Swapping side chains on a minibinder for the Rex repressor

Our target is the redox-sensing transcriptional repressor Rex, from Terrilactibacillus.

The target sequence: MLLNGQIPLATSERLPLYYRFLQRYAERGGKRISSSRFSELIQIDSATIRKDLSYFGTLGRKGYGYDVMHLIRFLGSVLKQDELKKMMLIGVGNLGTALLNYNFLKNNNTQITRAYDADPRKIGQRMVNLTVQSIHDLDYDDNRDIAAAILAVPQDQAQLVGEQIVKSGVKGILNFTPIRLALPNDVYIRHIDLSVELQTLIYLLNQKMEGNGNR

The starting binder, a miniprotein of 63 residues: MSEEIEEEIGRLNILKAQAQDRLEYPENKGDDSEDNKDEISKLKEEIKILDERISELEEELRQ

In silico complex, binder last:
């Protein structure tokens, strides 16, 4: 059993959060951080942080905590931030276009290198640095260099397109639709439920605008 | 600091884009029911709030 090869899912999900926080902390001049200070600032229990990092060996120095730049370089290596990750986008509606226009994954060294749509009015359009392809091309394209697919199609097409993505050989899906996909167990799916994010944001913004006086 | 503001603007634009897709979804455009009219009105208000917040951040970025 390789200890590093069997990292718990919860640990794996927290590593990008650690990486992003540490990058910002370093930008503000932070050079060293204890697990207790890290815990205080990111609101994750210090024992959890120590346990997460312990899966990768000894990264801290007793009495001195963690060297911030060392952690950044280490986590960058673990998260493969020095490798370009190629993505495909399925669905070039308003959401898909917004994802193409803004580097949503700026600090993850990720690039959308192909875009697909079923709408004849969109096929052939040049979007940013890509030409939109027919979704039928997905069945024939070589997808060995694609790390994951971004699923941004209308909800009534989500399951069928998800199945097509898997059939094309892609094993990672970033699902922006509200539909839970029923796909084989060897497919990694990350759900991004923007409706919940939007409702939460609107609630918080409305509370700020109303002030704090009377309820 | 300016990168954090730009990132937030990008996130808000993504949320706005999804709301816009919902408004353009054919079922919503073809359904005159009271529930559908309420959903359209809600989406339009949400887009307005997002636009206001994006504008505030864009002004902050210029300073």
């Amino acid at each position: 059993m390789l200890l590093n090869g069997q990292i718990p899912l919860a640990t794996s999900e927290r590593l990008p959060l650690y990486y992003r926080f540490l990058q910002r902390y370093a930008e503000r001049g932070g050079k060293r951080i204890s697990s207790s200070r890290f815990s205080e600032l990111i609101q994750i229990d210090s024992a959890t942080i120590r346990k997460d990092l312990s899966y990768f060996g000894t990264l801290g120095r007793k009495g001195y905590g963690y060297d911030v730049m060392h952690l950044i370089r280490f986590l960058g290596s673990v998260l493969k931030q020095d490798e370009l990750k190629k993505m495909m986008l399925i669905g070039v509606g308003n959401l898909g276009t917004a994802l193409l226009n803004y580097n949503f994954l700026k600090n993850n060294n990720t690039q959308i290198t192909r875009a697909y749509d079923a709408d004849p009015r969109k096929i052939g359009q040049r979007m940013v640095n890509l030409t939109v392809q027919s979704i039928h091309d997905l069945d024939y394209d070589d997808n060995r260099d694609i790390a994951a697919a971004i699923l941004a199609v209308p909800q009534d097409q989500a399951q069928l397109v998800g199945e097509q993505i898997v059939k094309s050989g892609v094993k990672g899906i970033l699902n922006f639709t509200p539909i839970r996909l029923a796909l084989p167990n060897d497919v990694y799916i990350r759900h991004i439920d923007l409706s919940v994010e939007l409702q939460t944001l609107i609630y918080l913004l409305n509370q700020k605008m109303e002030g704090n006086g009377n309820r | 600091m300016s990168e954090e503001i730009e990132e937030e603007i990008g996130r808000l634009n993504i949320l706005k884009a999804q709301a816009q897709d919902r408004l353009e979804y054919p079922e919503n455009k073809g359904d005159d029911s009271e529930d559908n009219k309420d959903e359209i009105s809600k989406l339009k208000e949400e887009i307005k709030i997002l636009d206001e917040r994006i504008s505030e951040l864009e002004e902050e970025l210029r300073q």

Every structure here is a model, and every effect on binding comes from computation rather than experiment.

We begin with I49A, using the starting design as our reference. The binder's Ile49, in helix 3, packs against the target's Ile202. The I49A variant is predicted to bind the target worse. Alanine only grazes Ile202 and Leu205, so a lone methyl group is probably too short to cover this hydrophobic patch. We keep the isoleucine.

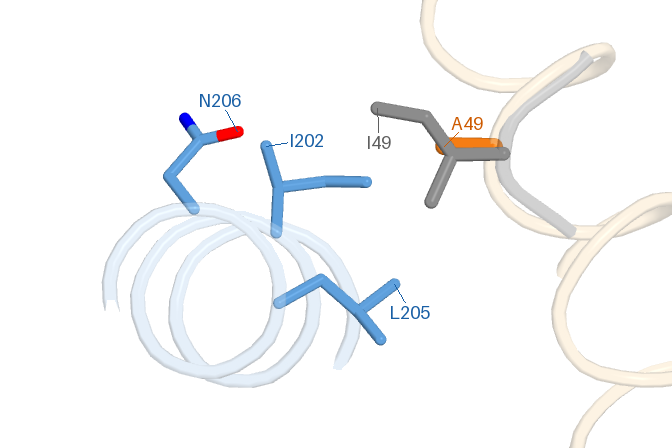
I49A beside the target's Ile202, Leu205 and Asn206, with the old side chain in gray, the new one in orange and target residues in blue. Only one of the repeated predictions is pictured each time, with dashes for its possible hydrogen bonds; the discussion ignores those that don't recur across predictions.

Now take R11H, in helix 1. The binder's Arg11 makes only glancing contact with the target's Glu197 and Leu201. The likely effect of R11H is that binding gets neither stronger nor weaker. Histidine forms a hydrogen bond to Glu197, and the binder's Gln18 picks up contact with the target's Leu95. The new bond may simply replace what the glutamate would get from water. The reference stays as it is.

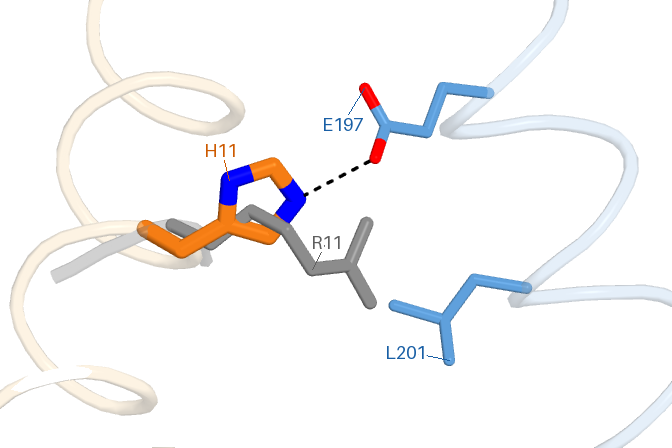
R11H with the target's Glu197 and Leu201.

E6R reverses a charge in helix 1, where the binder's Glu6 has no lasting contact with the target. Here is the call for E6R: predicted binding is flat. Arginine finds no steady partner either, which suggests that this position faces mostly solvent. We leave the swap behind.

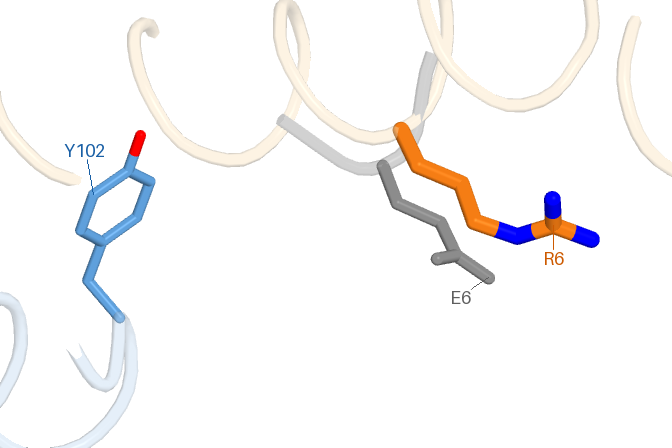
E6R with the target's Tyr102.

Back in helix 3, we try L50M. The binder's Leu50 rests against the target's Leu198. In the model, L50M is unfavorable for binding. Methionine still reaches Leu198, and the binder's Glu6 even gains a backbone hydrogen bond with the target's Lys106, so the contacts don't explain the loss. Perhaps branched leucine fits more snugly than the flexible methionine. Leucine stays.

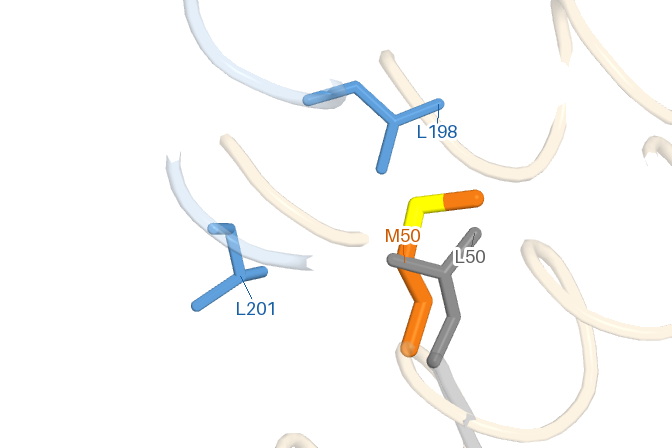
L50M with the target's Leu198 and Leu201.

I14F puts an aromatic ring in helix 1, where the binder's Ile14 packs against the target's Leu99 and Phe104. Set against the reference, I14F is predicted to be equivalent. The ring lies on Leu95, Ala98, Leu99 and Tyr102 but gives up Phe104. Elsewhere, the binder's Gln18 and Asp21 gain contact with the target's Leu95 and Gly93, respectively. This patch seems to accept either hydrophobic shape, and touching more residues need not mean a better fit. We stay with isoleucine.

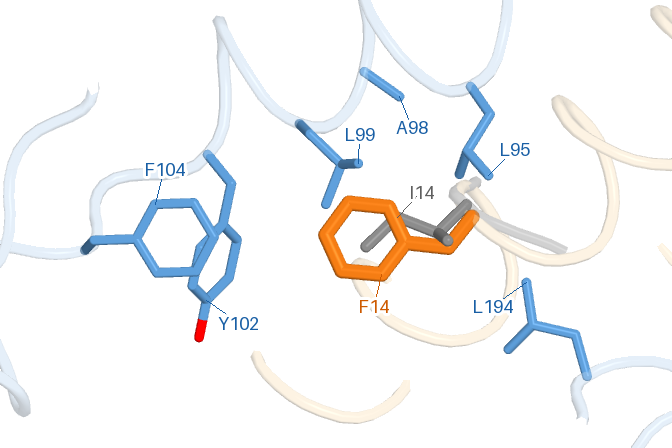
I14F among the target's Leu95, Ala98, Leu99, Tyr102, Phe104 and Leu194.

About a turn along the same helix comes A17G. The binder's Ala17 sits against the target's Asn94. The A17G variant is expected to bind the target better. Glycine itself only brushes Asn94 and Leu95, but other binder residues gain contacts: Gln18 with the target's Leu95, Asp21 with Gly93, and Glu3 with Lys106. Glycine usually costs a helix some stability, yet removing the methyl group here may let the helix settle closer to the target. That is an inference, since the Gln18 and Asp21 contacts also appear with I14F, to no benefit. A17G becomes our reference.

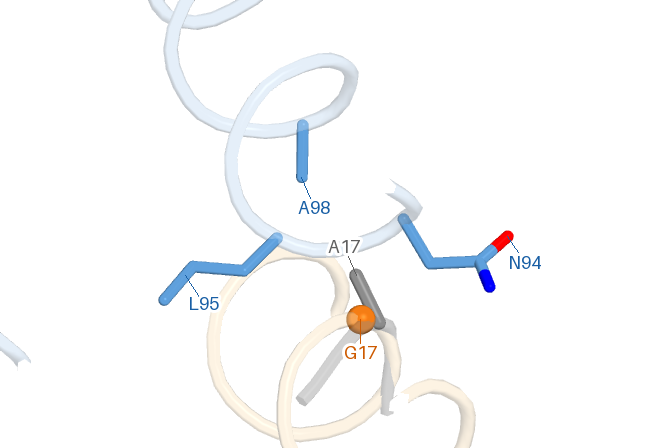
A17G with the target's Asn94, Leu95 and Ala98.

On that background we try E46Q, in helix 3. The binder's Glu46 lies against the target's Leu198 and Ile202. The likely effect of E46Q is little change in binding. Glutamine holds on to Leu198 and lets go of Ile202. The two side chains are nearly the same size, and the negative charge itself appears dispensable. The reference keeps its glutamate.

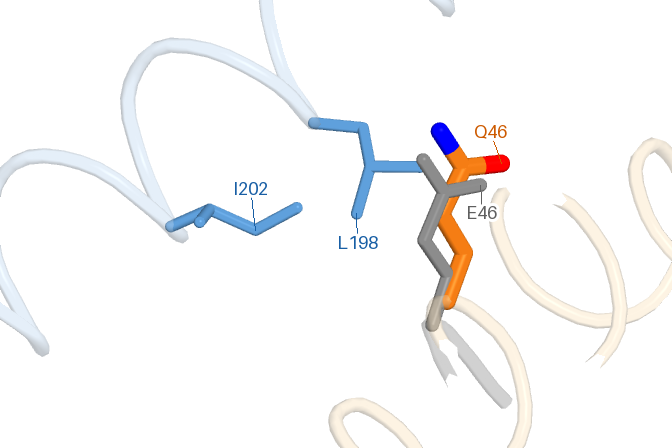
E46Q with the target's Leu198 and Ile202.

Consider D21F, in helix 1. The binder's Asp21 packs against the target's Gly93 and Asn94, and it hydrogen-bonds to the Asn94 side chain and to the backbone of Asn94 and Leu95. The call for D21F is that predicted binding is sharply down. Phenylalanine finds contacts with Leu95, Ala152, Val153 and Thr177, but the hydrogen bonds are gone. The binder's Gln18 also loses its contact with Leu95 and its bond to the backbone of the target's Phe176. Exposed backbone amides at the start of a helix are natural partners for a carboxylate, and that is probably what the target offers here. A phenyl ring cannot satisfy them, so we keep Asp21.

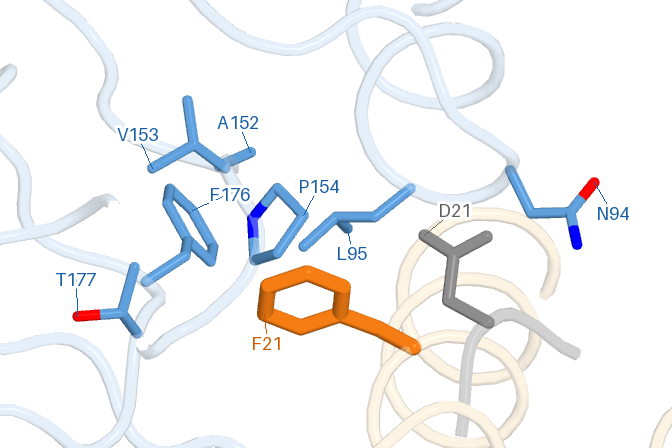
D21F with the target's Asn94, Leu95, Ala152, Val153, Pro154, Phe176 and Thr177.

D51S takes us to helix 3, where the binder's Asp51 makes no steady contact with the target. D51S is computed to be neutral for binding. Serine stays clear of the target too. Farther away, the binder's Tyr25 gains a hydrogen bond to the backbone of the target's Asp156, and the binder's Glu3 is no longer close to the like-charged Glu27 of the target. Neither shift seems to count for much, and the reference is unchanged.

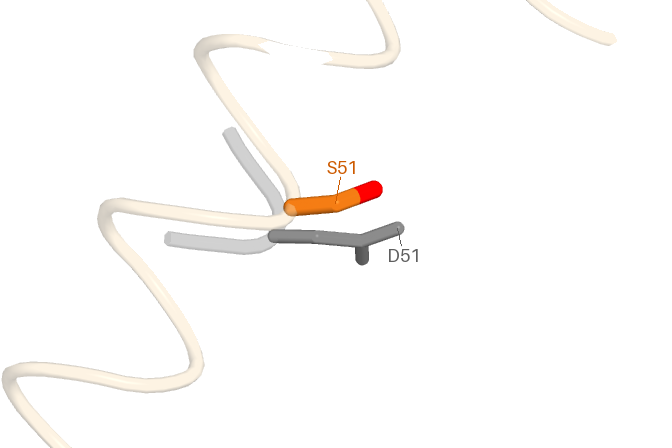
D51S, with no target residue near enough to be drawn.

With Q20T we return to helix 1. The binder's Gln20 leans on the target's Asn94. Compared with the reference, Q20T comes out equivalent in the prediction. Threonine leans on the same residue, so a shorter polar side chain apparently does this job as well. We don't carry it forward.

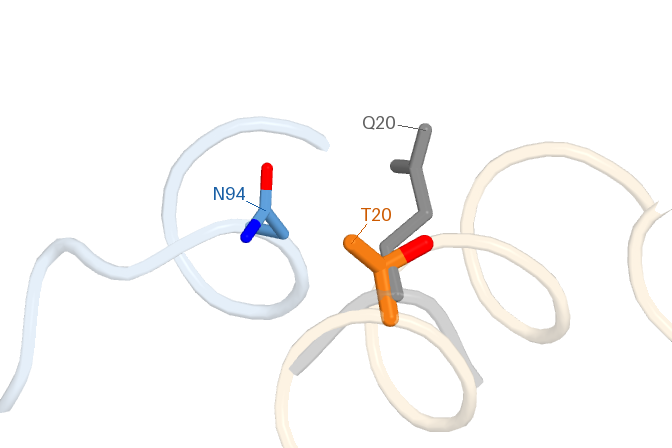
Q20T beside the target's Asn94.

I49Y revisits helix 3. In the current reference, the binder's Ile49 packs against the target's Ile202 and Leu205. The I49Y variant is predicted to bind the target less well. Tyrosine keeps both contacts and adds Leu201, but the binder's Arg53 comes away from Leu205 and from the target's Lys208. Contacts also shift near the start of helix 1, where the binder's Glu7 meets the target's Tyr102. The ring may be bulky enough to nudge the binder out of place. With alanine also faring worse, this site seems to prefer a medium-sized hydrophobic side chain, and Ile49 remains.

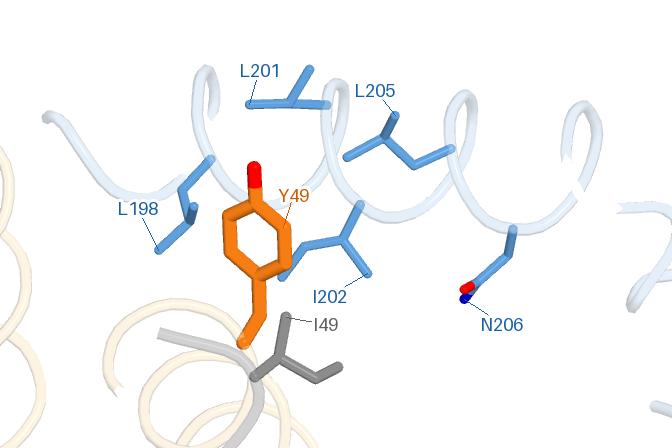
I49Y with the target's Leu198, Leu201, Ile202, Leu205 and Asn206.

Next is E46R, again replacing the binder glutamate that lies on the target's Leu198 and Ile202. The likely effect of E46R is that binding gets weaker. Arginine retains only Leu198, but so did glutamine, at no cost, so the lost contact cannot be the whole story. Arginine's greater length or its positive charge may suit this hydrophobic surface poorly. We keep Glu46.

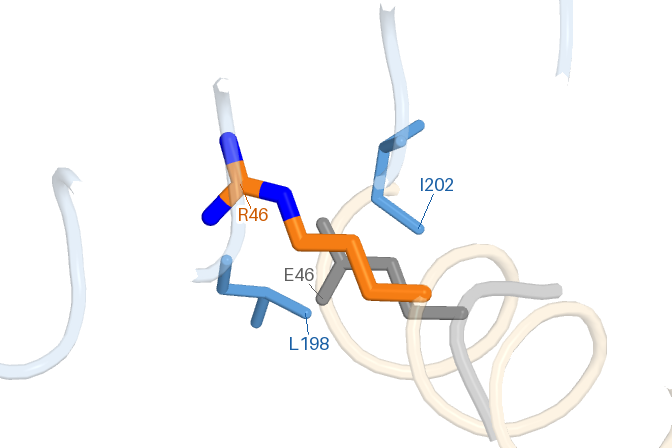
E46R with the target's Leu198 and Ile202.

Now Q18E, in helix 1. The binder's Gln18 packs against the target's Leu95 and Leu194 and hydrogen-bonds to the backbone of Phe176. Our call for Q18E: predicted binding is far down. The model cannot place this variant on the target with confidence, so we have no new contacts to interpret. Glutamate has almost the shape of glutamine, which points to the charge. Burying a carboxylate among leucines is likely to be costly, and we drop the swap.

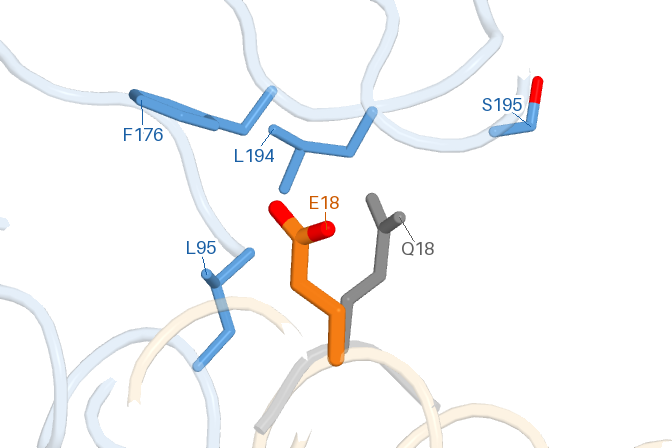
Q18E laid onto the reference's pose, with the target's Leu95, Phe176, Leu194 and Ser195.

Next door we try G17N. The binder's Gly17 is only lightly in touch with the target's Asn94 and Leu95. G17N is predicted to be strongly unfavorable for binding. Again the model finds no reliable placement, so any explanation is tentative. Still, glycine does better than alanine and asparagine does far worse than glycine, just as we would expect if there were almost no room for a side chain. Glycine stays.

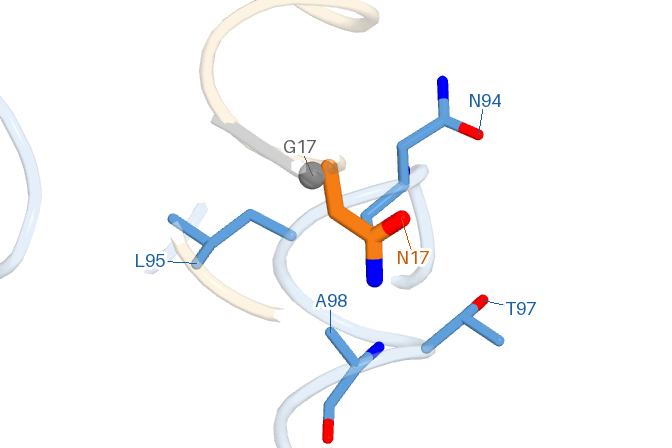
G17N laid onto the reference's pose, with the target's Asn94, Leu95, Thr97 and Ala98.

Then there is Q18Y, replacing the binder glutamine that touches the target's Leu95 and Leu194 and bonds to the Phe176 backbone. Against the reference, Q18Y is predicted to bind more strongly. Tyrosine packs along Leu194, Ser195 and Leu198, and the binder's Leu15 gains contact with the target's Leu201. The bond to Phe176 is gone, so it was evidently not essential. Taken together with the glutamate result, this suggests a largely hydrophobic site that rewards a broad, uncharged ring and resists a negative charge. Q18Y joins the reference.

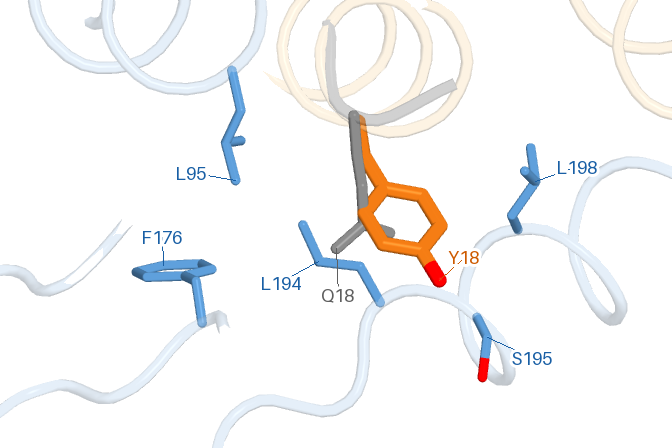
Q18Y with the target's Leu95, Phe176, Leu194, Ser195 and Leu198.

Our best design therefore carries A17G and Q18Y. It is predicted to bind far better than the starting design, and its interface is modelled with confidence.

Its sequence: MSEEIEEEIGRLNILKGYAQDRLEYPENKGDDSEDNKDEISKLKEEIKILDERISELEEELRQ

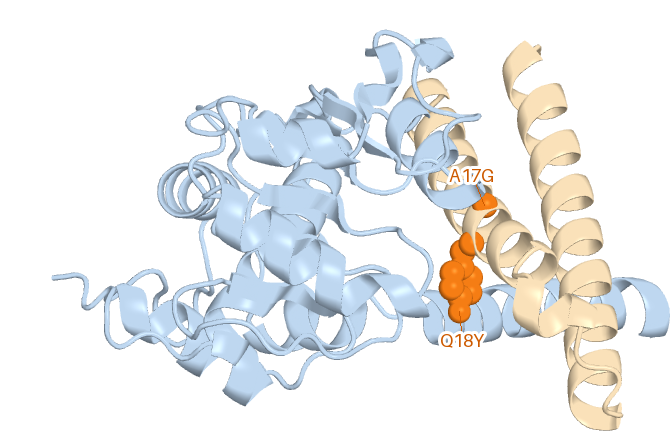
The final complex, with the target in pale blue, the binder in pale orange and the positions changed from the start as orange spheres.

So what does Rex want from a binder? The predictions favor a close fit in the middle of helix 1. That means glycine at binder position 17, whose backbone hydrogen-bonds to that of the target's Leu95 in the final model, and aspartate at 21 to engage Asn94 and Leu95. At 18 they favor tyrosine, lying along the target's Leu194, Ser195 and Leu198.

Around that center, they favor hydrophobic packing. Isoleucine or phenylalanine serves at binder position 14, against the target's Leu99 and its neighbors, while Ile49 and Leu50 cover the target's Leu198, Ile202 and Leu205. The binder's Leu15 packs against that same target helix, and its Glu3, Glu4 and Glu7 form salt bridges with the target's Lys106, Arg28 and Arg24, respectively, though no variant tests these residues. Binder positions 6, 11, 20 and 51 tolerate the swaps we tried, and 46 takes glutamate or glutamine.

The predictions argue most strongly against crowding position 17, putting a negative charge at 18 or replacing Asp21 with a hydrophobic ring. They also disfavor arginine at 46, methionine at 50, and a side chain much smaller or larger than isoleucine at 49.